# Fitting a helical minibinder to a winged helix-turn-helix regulator

A phenylalanine, set among alanines on one of the target's helices, was the landmark of this binding site. The target was a winged helix-turn-helix transcriptional regulator from Bifidobacterium, possibly a single domain of it, and the binder was an 86-residue minibinder. Every structure and effect described here was predicted, and none was measured.

Target sequence: MEHCPESIRLLGDHLTLYIIHVLRHGEVRFSELRRLLGNANPVTLTARLKKLEAGGIIVRKVETIDRQSVSYGLTRLGEEATGILDAYEHFAEAAEHLAEHPEE

Starting binder: SKLEQGKKINAEIVEKARKLIEKHPGQAAVLYDIVMDRFNAYEDFLRKVLSPEQFAAFSAFMDELRAEFAEYVRRAERRHRRRARQ

Computed backbone of the complex, before any changes:
């Protein structure tokens, strides 16, 4: 049975959420996006970005001046979908409270 | 409690997702995938912080919530396909 490395599995399981989280702060070039996602495998990242673009969550932009740079941003649907992610912050606060007050 | 908070948070996520799917019925599939990734991430975290008994109760709740949401999405997609043909 093939054993998947933990770092790859974690990113693969949550990559969509991390992409949306990063892009909520503005447009990001592909190389910077990859770096912010822990140097995610570029083939895996590209495939996920294509799925999100096809689903209308993100938009891919080619820089008009040099046409060699590609950046990504959230669509309006993608911005609305960030509400699905906002419970991460609320959940993180609840988990910190639980760690400080374990009897709860 | 943390168990009850987790149940409430995920039920609210489903309600947000349903409203978004109603606004964007052609995008139900991608929104479904986002919600499932969200559920999986939440469950992975809670496995580390809840007792085995608490996690079993949470997991059972999530199994039912996933099934209900999946059925909702299937119905929403069927409605969208029918409207697209008309």
């Amino acid at each position: 049975m093939e054993h998947c490395p933990e770092s790859i599995r974690l990113l693969g399981d949550h990559l969509t959420l991390y992409i949306i989280h990063v892009l909520r702060h503005g447009e990001v070039r592909f190389s910077e996006l990859r770096r912010l996602l822990g140097n995610a495998n570029p083939v895996t990242l590209t495939a996920r970005l294509k799925k999100l673009e096809a689903g209308g969550i993100i938009v891919r932009k080619v820089e008009t001046i040099d046409r060699q740079s590609v950046s990504y941003g959230l669509t309006r649907l993608g911005e609305e979908a960030t509400g699905i992610l906002d419970a991460y912050e609320h959940f993180a606060e609840a988990a910190e409270h639980l760690a400080e007050h374990p009897e709860e | 409690s943390k168990l009850e908070q987790g149940k409430k948070i995920n039920a609210e996520i489903v309600e947000k997702a349903r409203k978004l799917i109603e606004k964007h019925p052609g995008q139900a599939a991608v929104l479904y995938d986002i919600v499932m990734d969200r559920f999986n991430a939440y469950e992975d975290f809670l496995r580390k912080v809840l007792s085995p008994e608490q996690f079993a109760a949470f997991s059972a709740f999530m199994d039912e919530l996933r099934a209900e949401f999946a059925e909702y999405v299937r119905r929403a997609e069927r409605r969208h396909r029918r409207r697209a043909r008309q």

That phenylalanine, target Phe91, initially lay against Tyr42 and Phe45 on the binder's second helix. The same helix met target Leu17, Ile20, Ile57 and Ile84, while the first helix ran past target Leu77, Glu80 and Ala87. At each step, a script introduced mutations into the best binder so far, called the reference, and the variant was compared with it.

## 1. N40L/A41V

N40L/A41V ranked worse than the starting design, which remained the reference. On helix 2, binder Ala41 had rested against target His14 and Tyr88, whereas valine met Leu11 and Gly12. Binder Leu40 lost the asparagine's faint touch on target His14. Helix 1 gained some contacts while helix 2 lost others with target Leu17 and Ile20, suggesting that the binder had shifted.

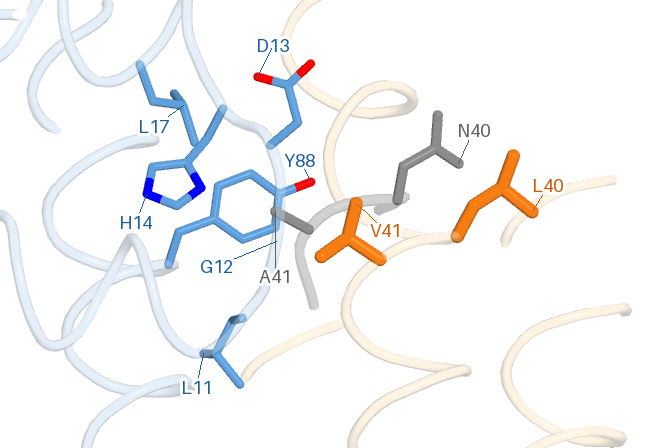
A41V and N40L near target Leu11, Gly12, His14 and Tyr88, with old side chains in gray, new ones in orange and target residues in blue. The close-ups each come from a single predicted structure, whose polar contacts are dashed; only those that persist from model to model count as bonds in the text.

## 2. A17N/V30A/F45Y

The predicted effect of A17N/V30A/F45Y was strongly negative, and the variant was dropped. Binder Ala17 had grazed target Ile84, Val30 had covered target Gly55 and Ile57, and Phe45 had leaned on target Phe91 and Ala95. The variant could not be placed reliably. Added polarity or lost bulk at these nonpolar spots may have been responsible.

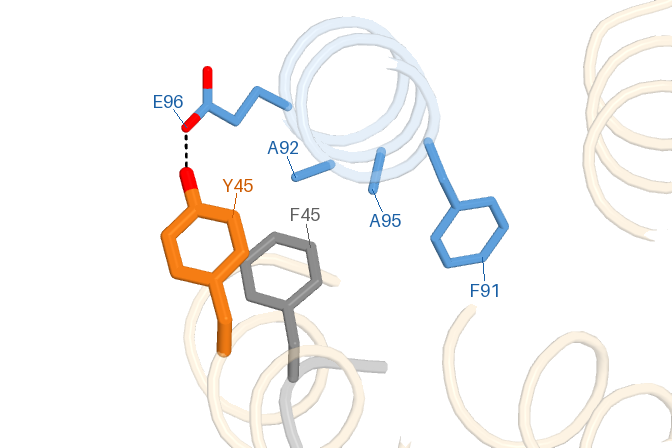
F45Y beside target Phe91, Ala92, Ala95 and Glu96.

## 3. V30I/D33E

V30I/D33E was predicted to improve binding and became the reference. Each mutation added one carbon to a side chain early in helix 2. Binder Ile30 kept target Gly55 and Ile57 and also reached Leu52. Binder Asp33 had lacked a stable partner, but the longer glutamate formed a salt bridge with target Lys51. Either gain, or both, could have mattered.

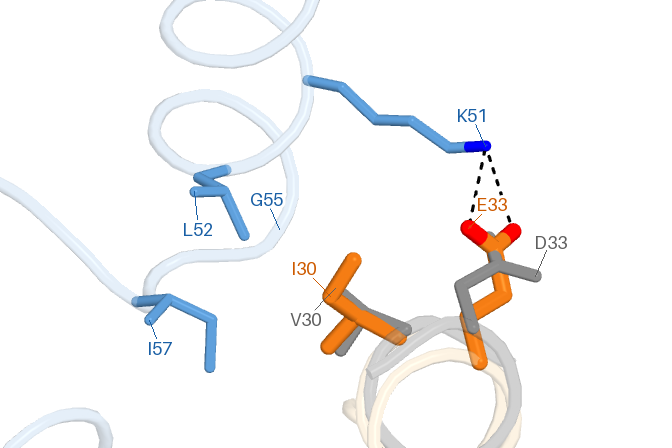
V30I and D33E with target Lys51, Leu52, Gly55 and Ile57.

## 4. R38K/Y42H

R38K/Y42H ranked about level with the reference and was not kept. In the middle of helix 2, binder Arg38 had lain against target Ile84 and Tyr88. Lysine added Leu17 and Leu85 and hydrogen-bonded to the target backbone at Ile84 and Leu85. Binder His42 retained target Phe91 and added Tyr88. A richer set of contacts thus brought no predicted benefit.

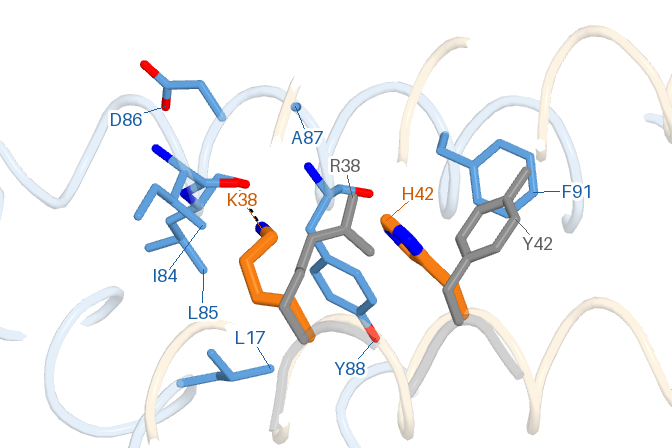
R38K and Y42H among target Leu17, Ile84, Leu85, Tyr88 and Phe91.

## 5. I30F/R38I/N40T

I30F/R38I/N40T ranked far worse and was discarded. Binder Ile30 had fitted against target Leu52, Gly55 and Ile57, Arg38 against target Ile84 and Tyr88, and Asn40 loosely beside target His14. No trustworthy complex emerged for the variant. A phenyl ring may have been too large for position 30, although the other mutations could also have contributed.

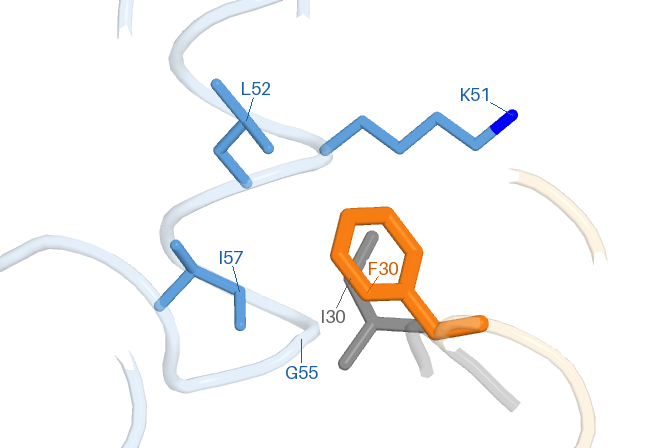
I30F facing target Lys51, Leu52, Gly55 and Ile57.

## 6. V14A/L31V

V14A/L31V was predicted to impair binding, so the reference stood. Binder Leu31, on helix 2, had contacted target Leu77, but the shorter valine only brushed Ile84. Position 14, on helix 1, had no lasting target contact in either form, so any effect there was probably indirect. Gains elsewhere, including a salt bridge from binder Lys16 to target Asp86, did not compensate.

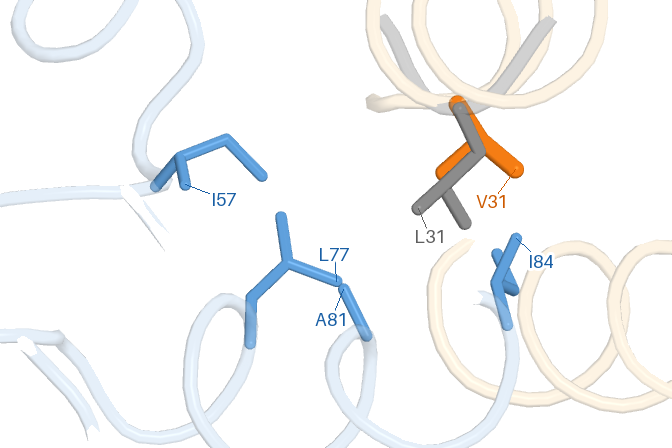
L31V near target Ile57, Leu77, Ala81 and Ile84.

## 7. Q27F/R38M

Q27F/R38M had a negative predicted effect and was set aside. In the loop between binder helices 1 and 2, Phe27 kept the glutamine's contact with target Leu77 and added Gly55 and Gly56. Binder Met38 kept target Ile84 and Tyr88 and added Leu17 and Leu85. Both residues touched more of the target, so the contacts did not explain the result.

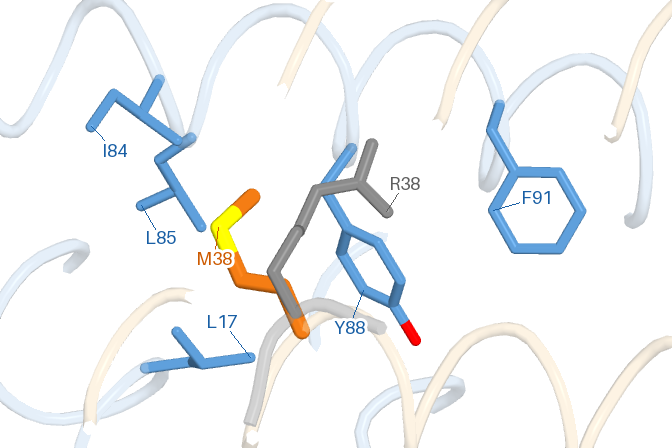
R38M with target Leu17, Ile84, Leu85 and Tyr88.

## 8. L31I/R38L

The predicted effect of L31I/R38L was neutral, leaving the reference in place. Binder Ile31 only skimmed target Leu77 and Ile84, where leucine had sat firmly against Leu77. Binder Leu38 kept the arginine's partners and added target Leu17, and binder Ile9 picked up target Ala87. A positive charge at position 38 appeared dispensable, though opposing effects might have cancelled.

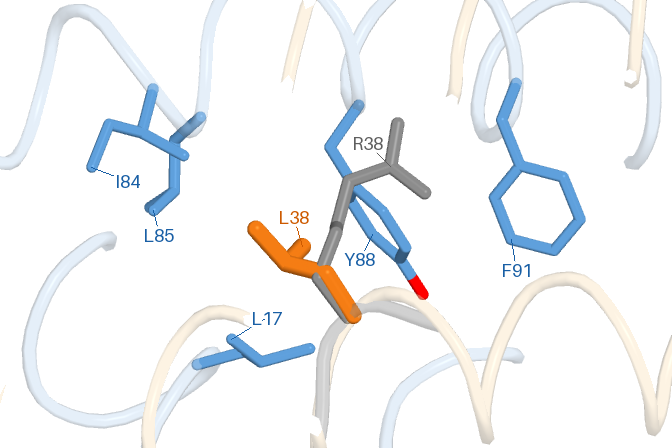
R38L beside target Leu17, Ile84 and Tyr88.

## 9. L31V/E33K/R38Y

L31V/E33K/R38Y was predicted to impair binding severely and was rejected. With no dependable bound structure, only the old contacts offered clues. E33K put a positive charge where the binder had paired with target Lys51, probably turning attraction into repulsion. L31V shortened the side chain that met target Leu77, and R38Y introduced a rigid ring near target Ile84 and Tyr88.

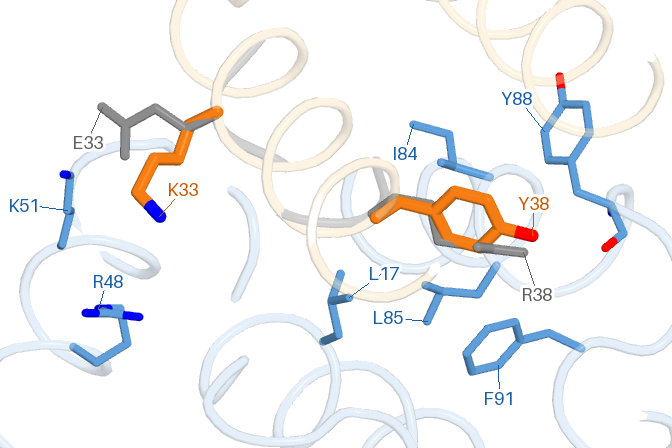
R38Y and E33K, with the variant laid onto the earlier design's pose, near target Arg48, Lys51, Ile84 and Tyr88.

## 10. I13P/I30M/I34M

I13P/I30M/I34M ranked far worse and went no further. Its placement on the target was uncertain. Binder Ile13 had only lightly touched target Ile84, but proline lacks a backbone amide hydrogen and may have disrupted helix 1. Flexible methionines also replaced the branched isoleucines that had covered target Ile20, Leu52, Gly55 and Ile57, so proline could not be singled out.

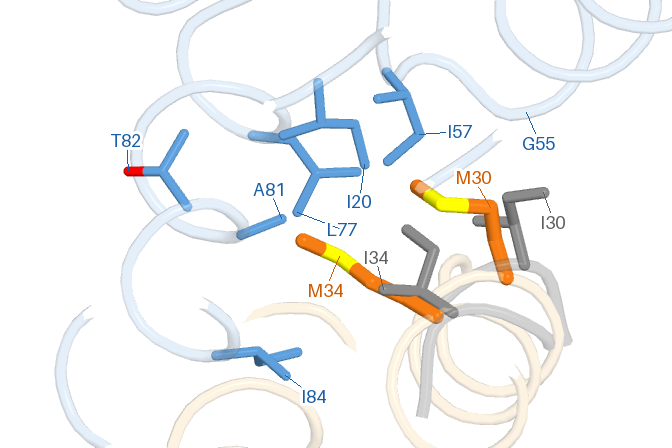
I30M and I34M, with the variant superposed on the earlier design's pose, near target Ile20, Gly55, Ile57 and Ile84.

## 11. E12D/L20V/A41V

For E12D/L20V/A41V the predicted effect was negative, and the reference was retained. On helix 1, binder Leu20 had spanned target Glu80, Ala81 and Ile84, while valine reached only Glu80. Position 12 engaged the target in neither form. Binder Val41 kept target His14 and added Leu11, and binder Arg38 lost its packing against target Ile84. As in step 1, valine at 41 may have nudged helix 2.

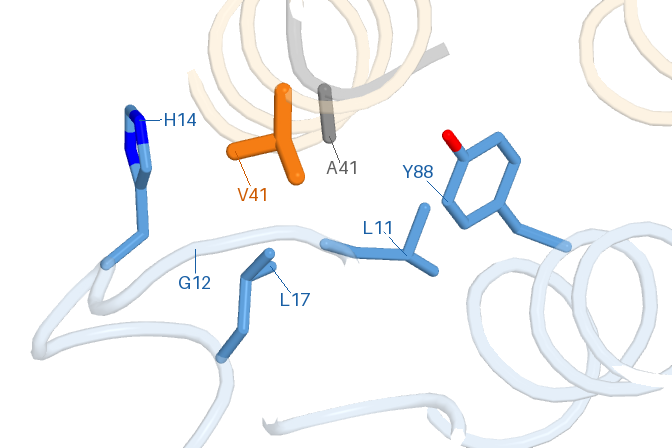
A41V next to target Leu11, Gly12, His14 and Tyr88.

## 12. I9E/D37E

I9E/D37E ranked better and was carried forward as the reference. On helix 2, binder Asp37 had touched only target Leu17. Glutamate lay along target His14, Thr16 and Leu17, hydrogen-bonded to the backbone of Leu15 and Thr16 and to the Thr16 side chain, and formed a salt bridge with Arg48. Backbone amides at the start of a helix are natural partners for a carboxylate, and the extra carbon apparently brought them within reach.

On helix 1, binder Glu9 gained a hydrogen bond to target His90, where isoleucine had had no stable partner. Binder Val35 also met target Ile84. The network around Glu37 was the more striking change, but its contribution was not isolated.

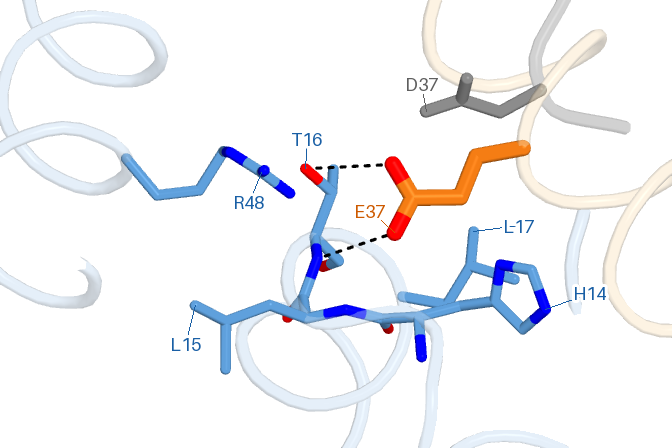
D37E with target His14, Leu15, Thr16, Leu17 and Arg48.

## 13. K2L/N10F/D44E

K2L/N10F/D44E was predicted to impair binding and was not adopted. At the start of helix 1, binder Lys2 had grazed target His97, whereas leucine settled against Phe91, Ala95 and Leu98. Binder Glu44 kept the hydrogen bond to target His14 and escaped the like charge of target Asp13. Position 10 had no regular partner before or after. Apart from binder Val35 losing target Ile84, the contacts gave little reason for the decline.

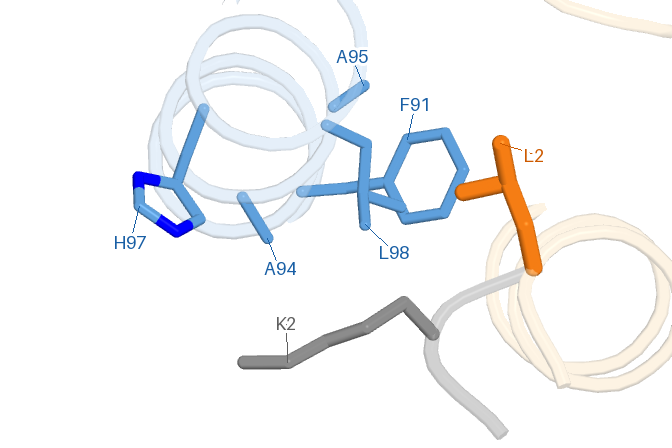
K2L near target Phe91, Ala95, His97 and Leu98.

## 14. E33R/Y42F/Q54R

E33R/Y42F/Q54R ranked worse, and the reference held. Binder Arg33 replaced the salt bridge to target Lys51 with a close approach of positive charges, a plausible cause. Binder Phe42 still met target Phe91, and Arg54, on helix 3, gained hydrogen bonds to the target backbone from Pro102 to Glu104. Chain ends are often mobile, so those bonds may have been worth little. Contacts with target His14, Leu52 and Ile84 were lost elsewhere.

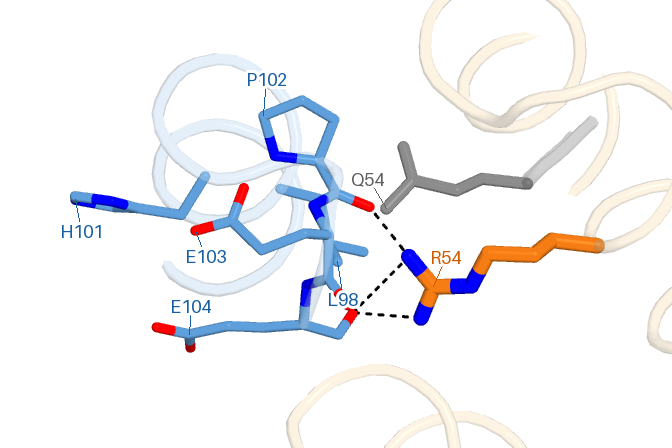
Q54R beside target Pro102, Glu103 and Glu104.

## 15. E37Y/A41G

E37Y/A41G had a large negative predicted effect and was discarded. Binder Tyr37 still lay against target His14, Thr16 and Leu17, but the glutamate's hydrogen bonds and its salt bridge with target Arg48 disappeared. Binder Gly41 made only glancing contact with target Leu11 and His14. Both the lost polar network and glycine's tendency to loosen helices could have contributed.

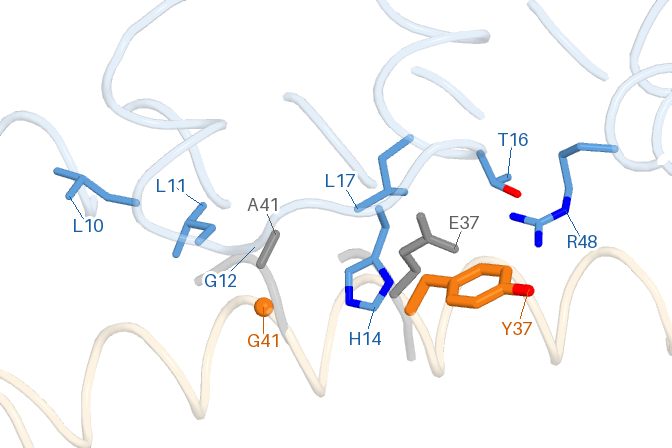
E37Y and A41G among target Leu11, His14, Thr16, Leu17 and Arg48.

## 16. L46M/V49L

L46M/V49L left predicted binding essentially unchanged and was not carried forward. Near the end of helix 2, binder Val49 had brushed target Ala99, while leucine rested on Leu98. Neither leucine nor methionine at position 46 held a consistent target contact. This end of the helix seemed to tolerate modest hydrophobic exchanges.

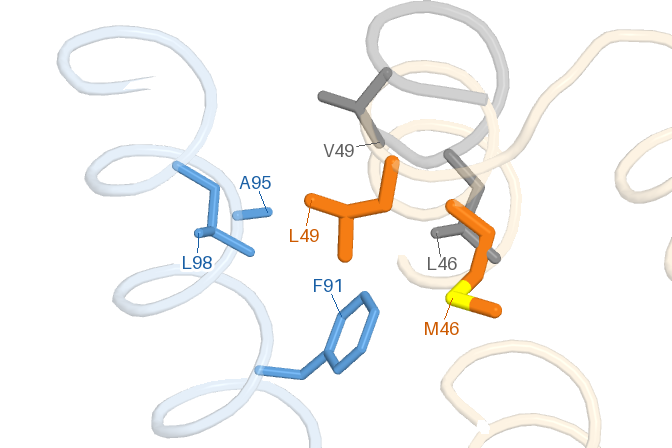
V49L and L46M, with the old binder laid onto the new pose, near target Phe91, Ala95 and Leu98.

## 17. K2L/N10F

K2L/N10F ranked worse and was dropped. Binder Leu2 again traded a faint contact with target His97 for Phe91, Ala95 and Leu98, and binder Phe10 again found no stable partner. This was step 13 without D44E, so the pair was enough to lower the ranking. The contacts left the reason open; an effect on the binder's own fold was one possibility.

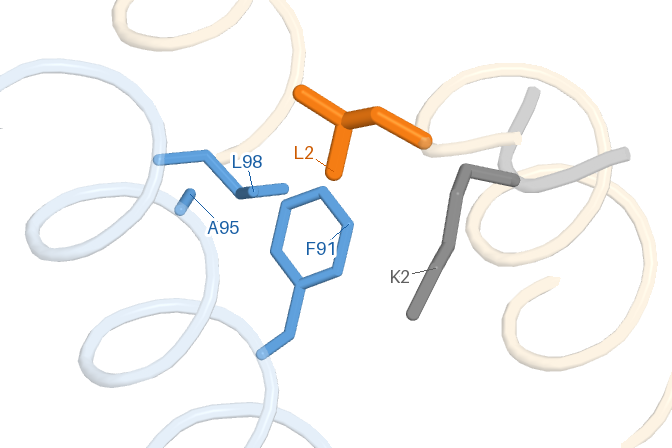
K2L, with the old binder superposed on the new pose, beside target Phe91, Ala95 and Leu98.

## 18. Q5M/E37L

Q5M/E37L was predicted to impair binding, and the reference stayed. Binder Leu37 contacted target Asp13, Thr16 and Leu17, but its hydrocarbon side chain could neither accept hydrogen bonds nor pair with target Arg48. On helix 1, Met5 lost the glutamine's slight touch on target His90. Together with step 15, this suggested that position 37 needed its carboxylate as well as its reach.

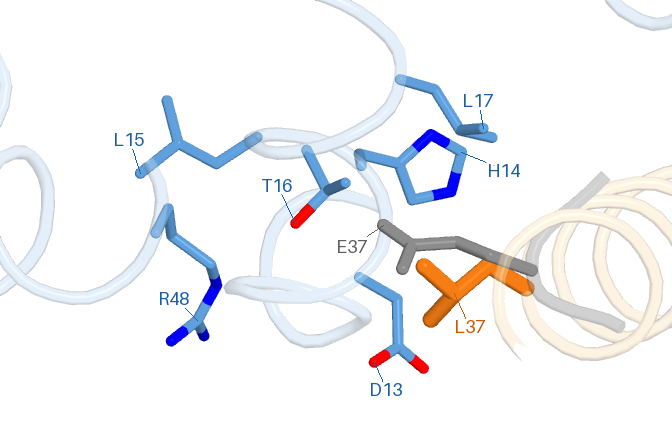
E37L with target Asp13, Thr16, Leu17 and Arg48.

## 19. R38A/Y42A/F45K

The predicted effect of R38A/Y42A/F45K was positive, making it the new reference. Binder Ala38 gave up the arginine's contacts with target Ile84, including a backbone hydrogen bond, but kept Leu17 and met Tyr88. Binder Ala42 still touched target Phe91. Binder Lys45 exchanged the phenylalanine's contacts with target Leu10 and Ala95 for a salt bridge with Glu96.

On helix 1, binder Glu9 gained target Phe91, and binder Ile13 moved from target Ile84 to Ala87 and Tyr88. Small, helix-favoring alanines may have let both helices settle around the target's aromatic rings, although the new charge pair could equally have produced the gain.

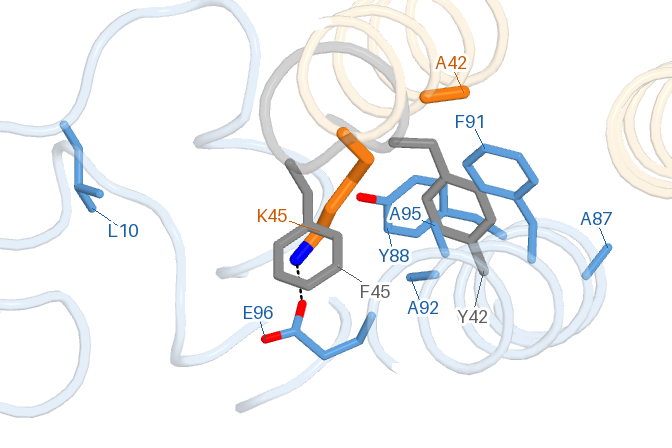
F45K and Y42A near target Leu10, Tyr88, Phe91, Ala95 and Glu96.

## The final design

The best design overall came from step 19 and ranked far better than the start, with a confidently predicted interface. It carried I9E/V30I/D33E/D37E/R38A/Y42A/F45K, accumulated in steps 3, 12 and 19.

Final binder: SKLEQGKKENAEIVEKARKLIEKHPGQAAILYEIVMEAFNAAEDKLRKVLSPEQFAAFSAFMDELRAEFAEYVRRAERRHRRRARQ

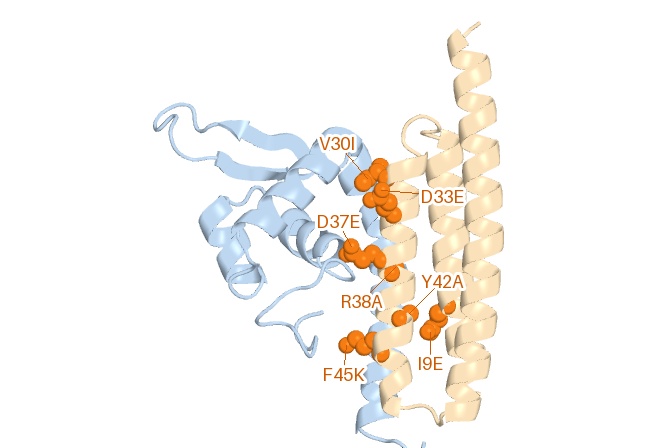
The whole final complex, with the target in pale blue, the binder in pale orange and the side chains that differ from the start as orange spheres.

## What this target wanted from a binder

The predictions favored a hydrophobic strip flanked by matched charges. Binder Ile30, Ile34 and Val35 covered target Ile20, Leu52, Ile57 and Ile84, supported from helix 1 by Ile13 against target Ala87 and Tyr88 and by Leu20 against target Ala81 and Ile84. Glutamate was preferred at binder position 37, where it reached target Arg48 and the backbone from Leu15 to Leu17, and at 33, opposite target Lys51. The best design also had Glu9 beside target His90, Lys23 opposite target Glu80 and Lys45 opposite target Glu96. Around target Tyr88 and Phe91, alanine sufficed at binder positions 38, 41 and 42.

The predictions disfavored variants with a positive charge at binder position 33, tyrosine or leucine at 37, valine at 20 or 31, valine or glycine at 41, proline within helix 1, or the K2L/N10F pair. At position 30, variants with alanine, phenylalanine or methionine all fared much worse, pointing to a branched side chain of medium size. Because mutations always came in groups, each preference at a single position remained an inference. Extra contacts alone often brought no benefit, whereas every predicted improvement included a new salt bridge alongside a largely preserved hydrophobic strip.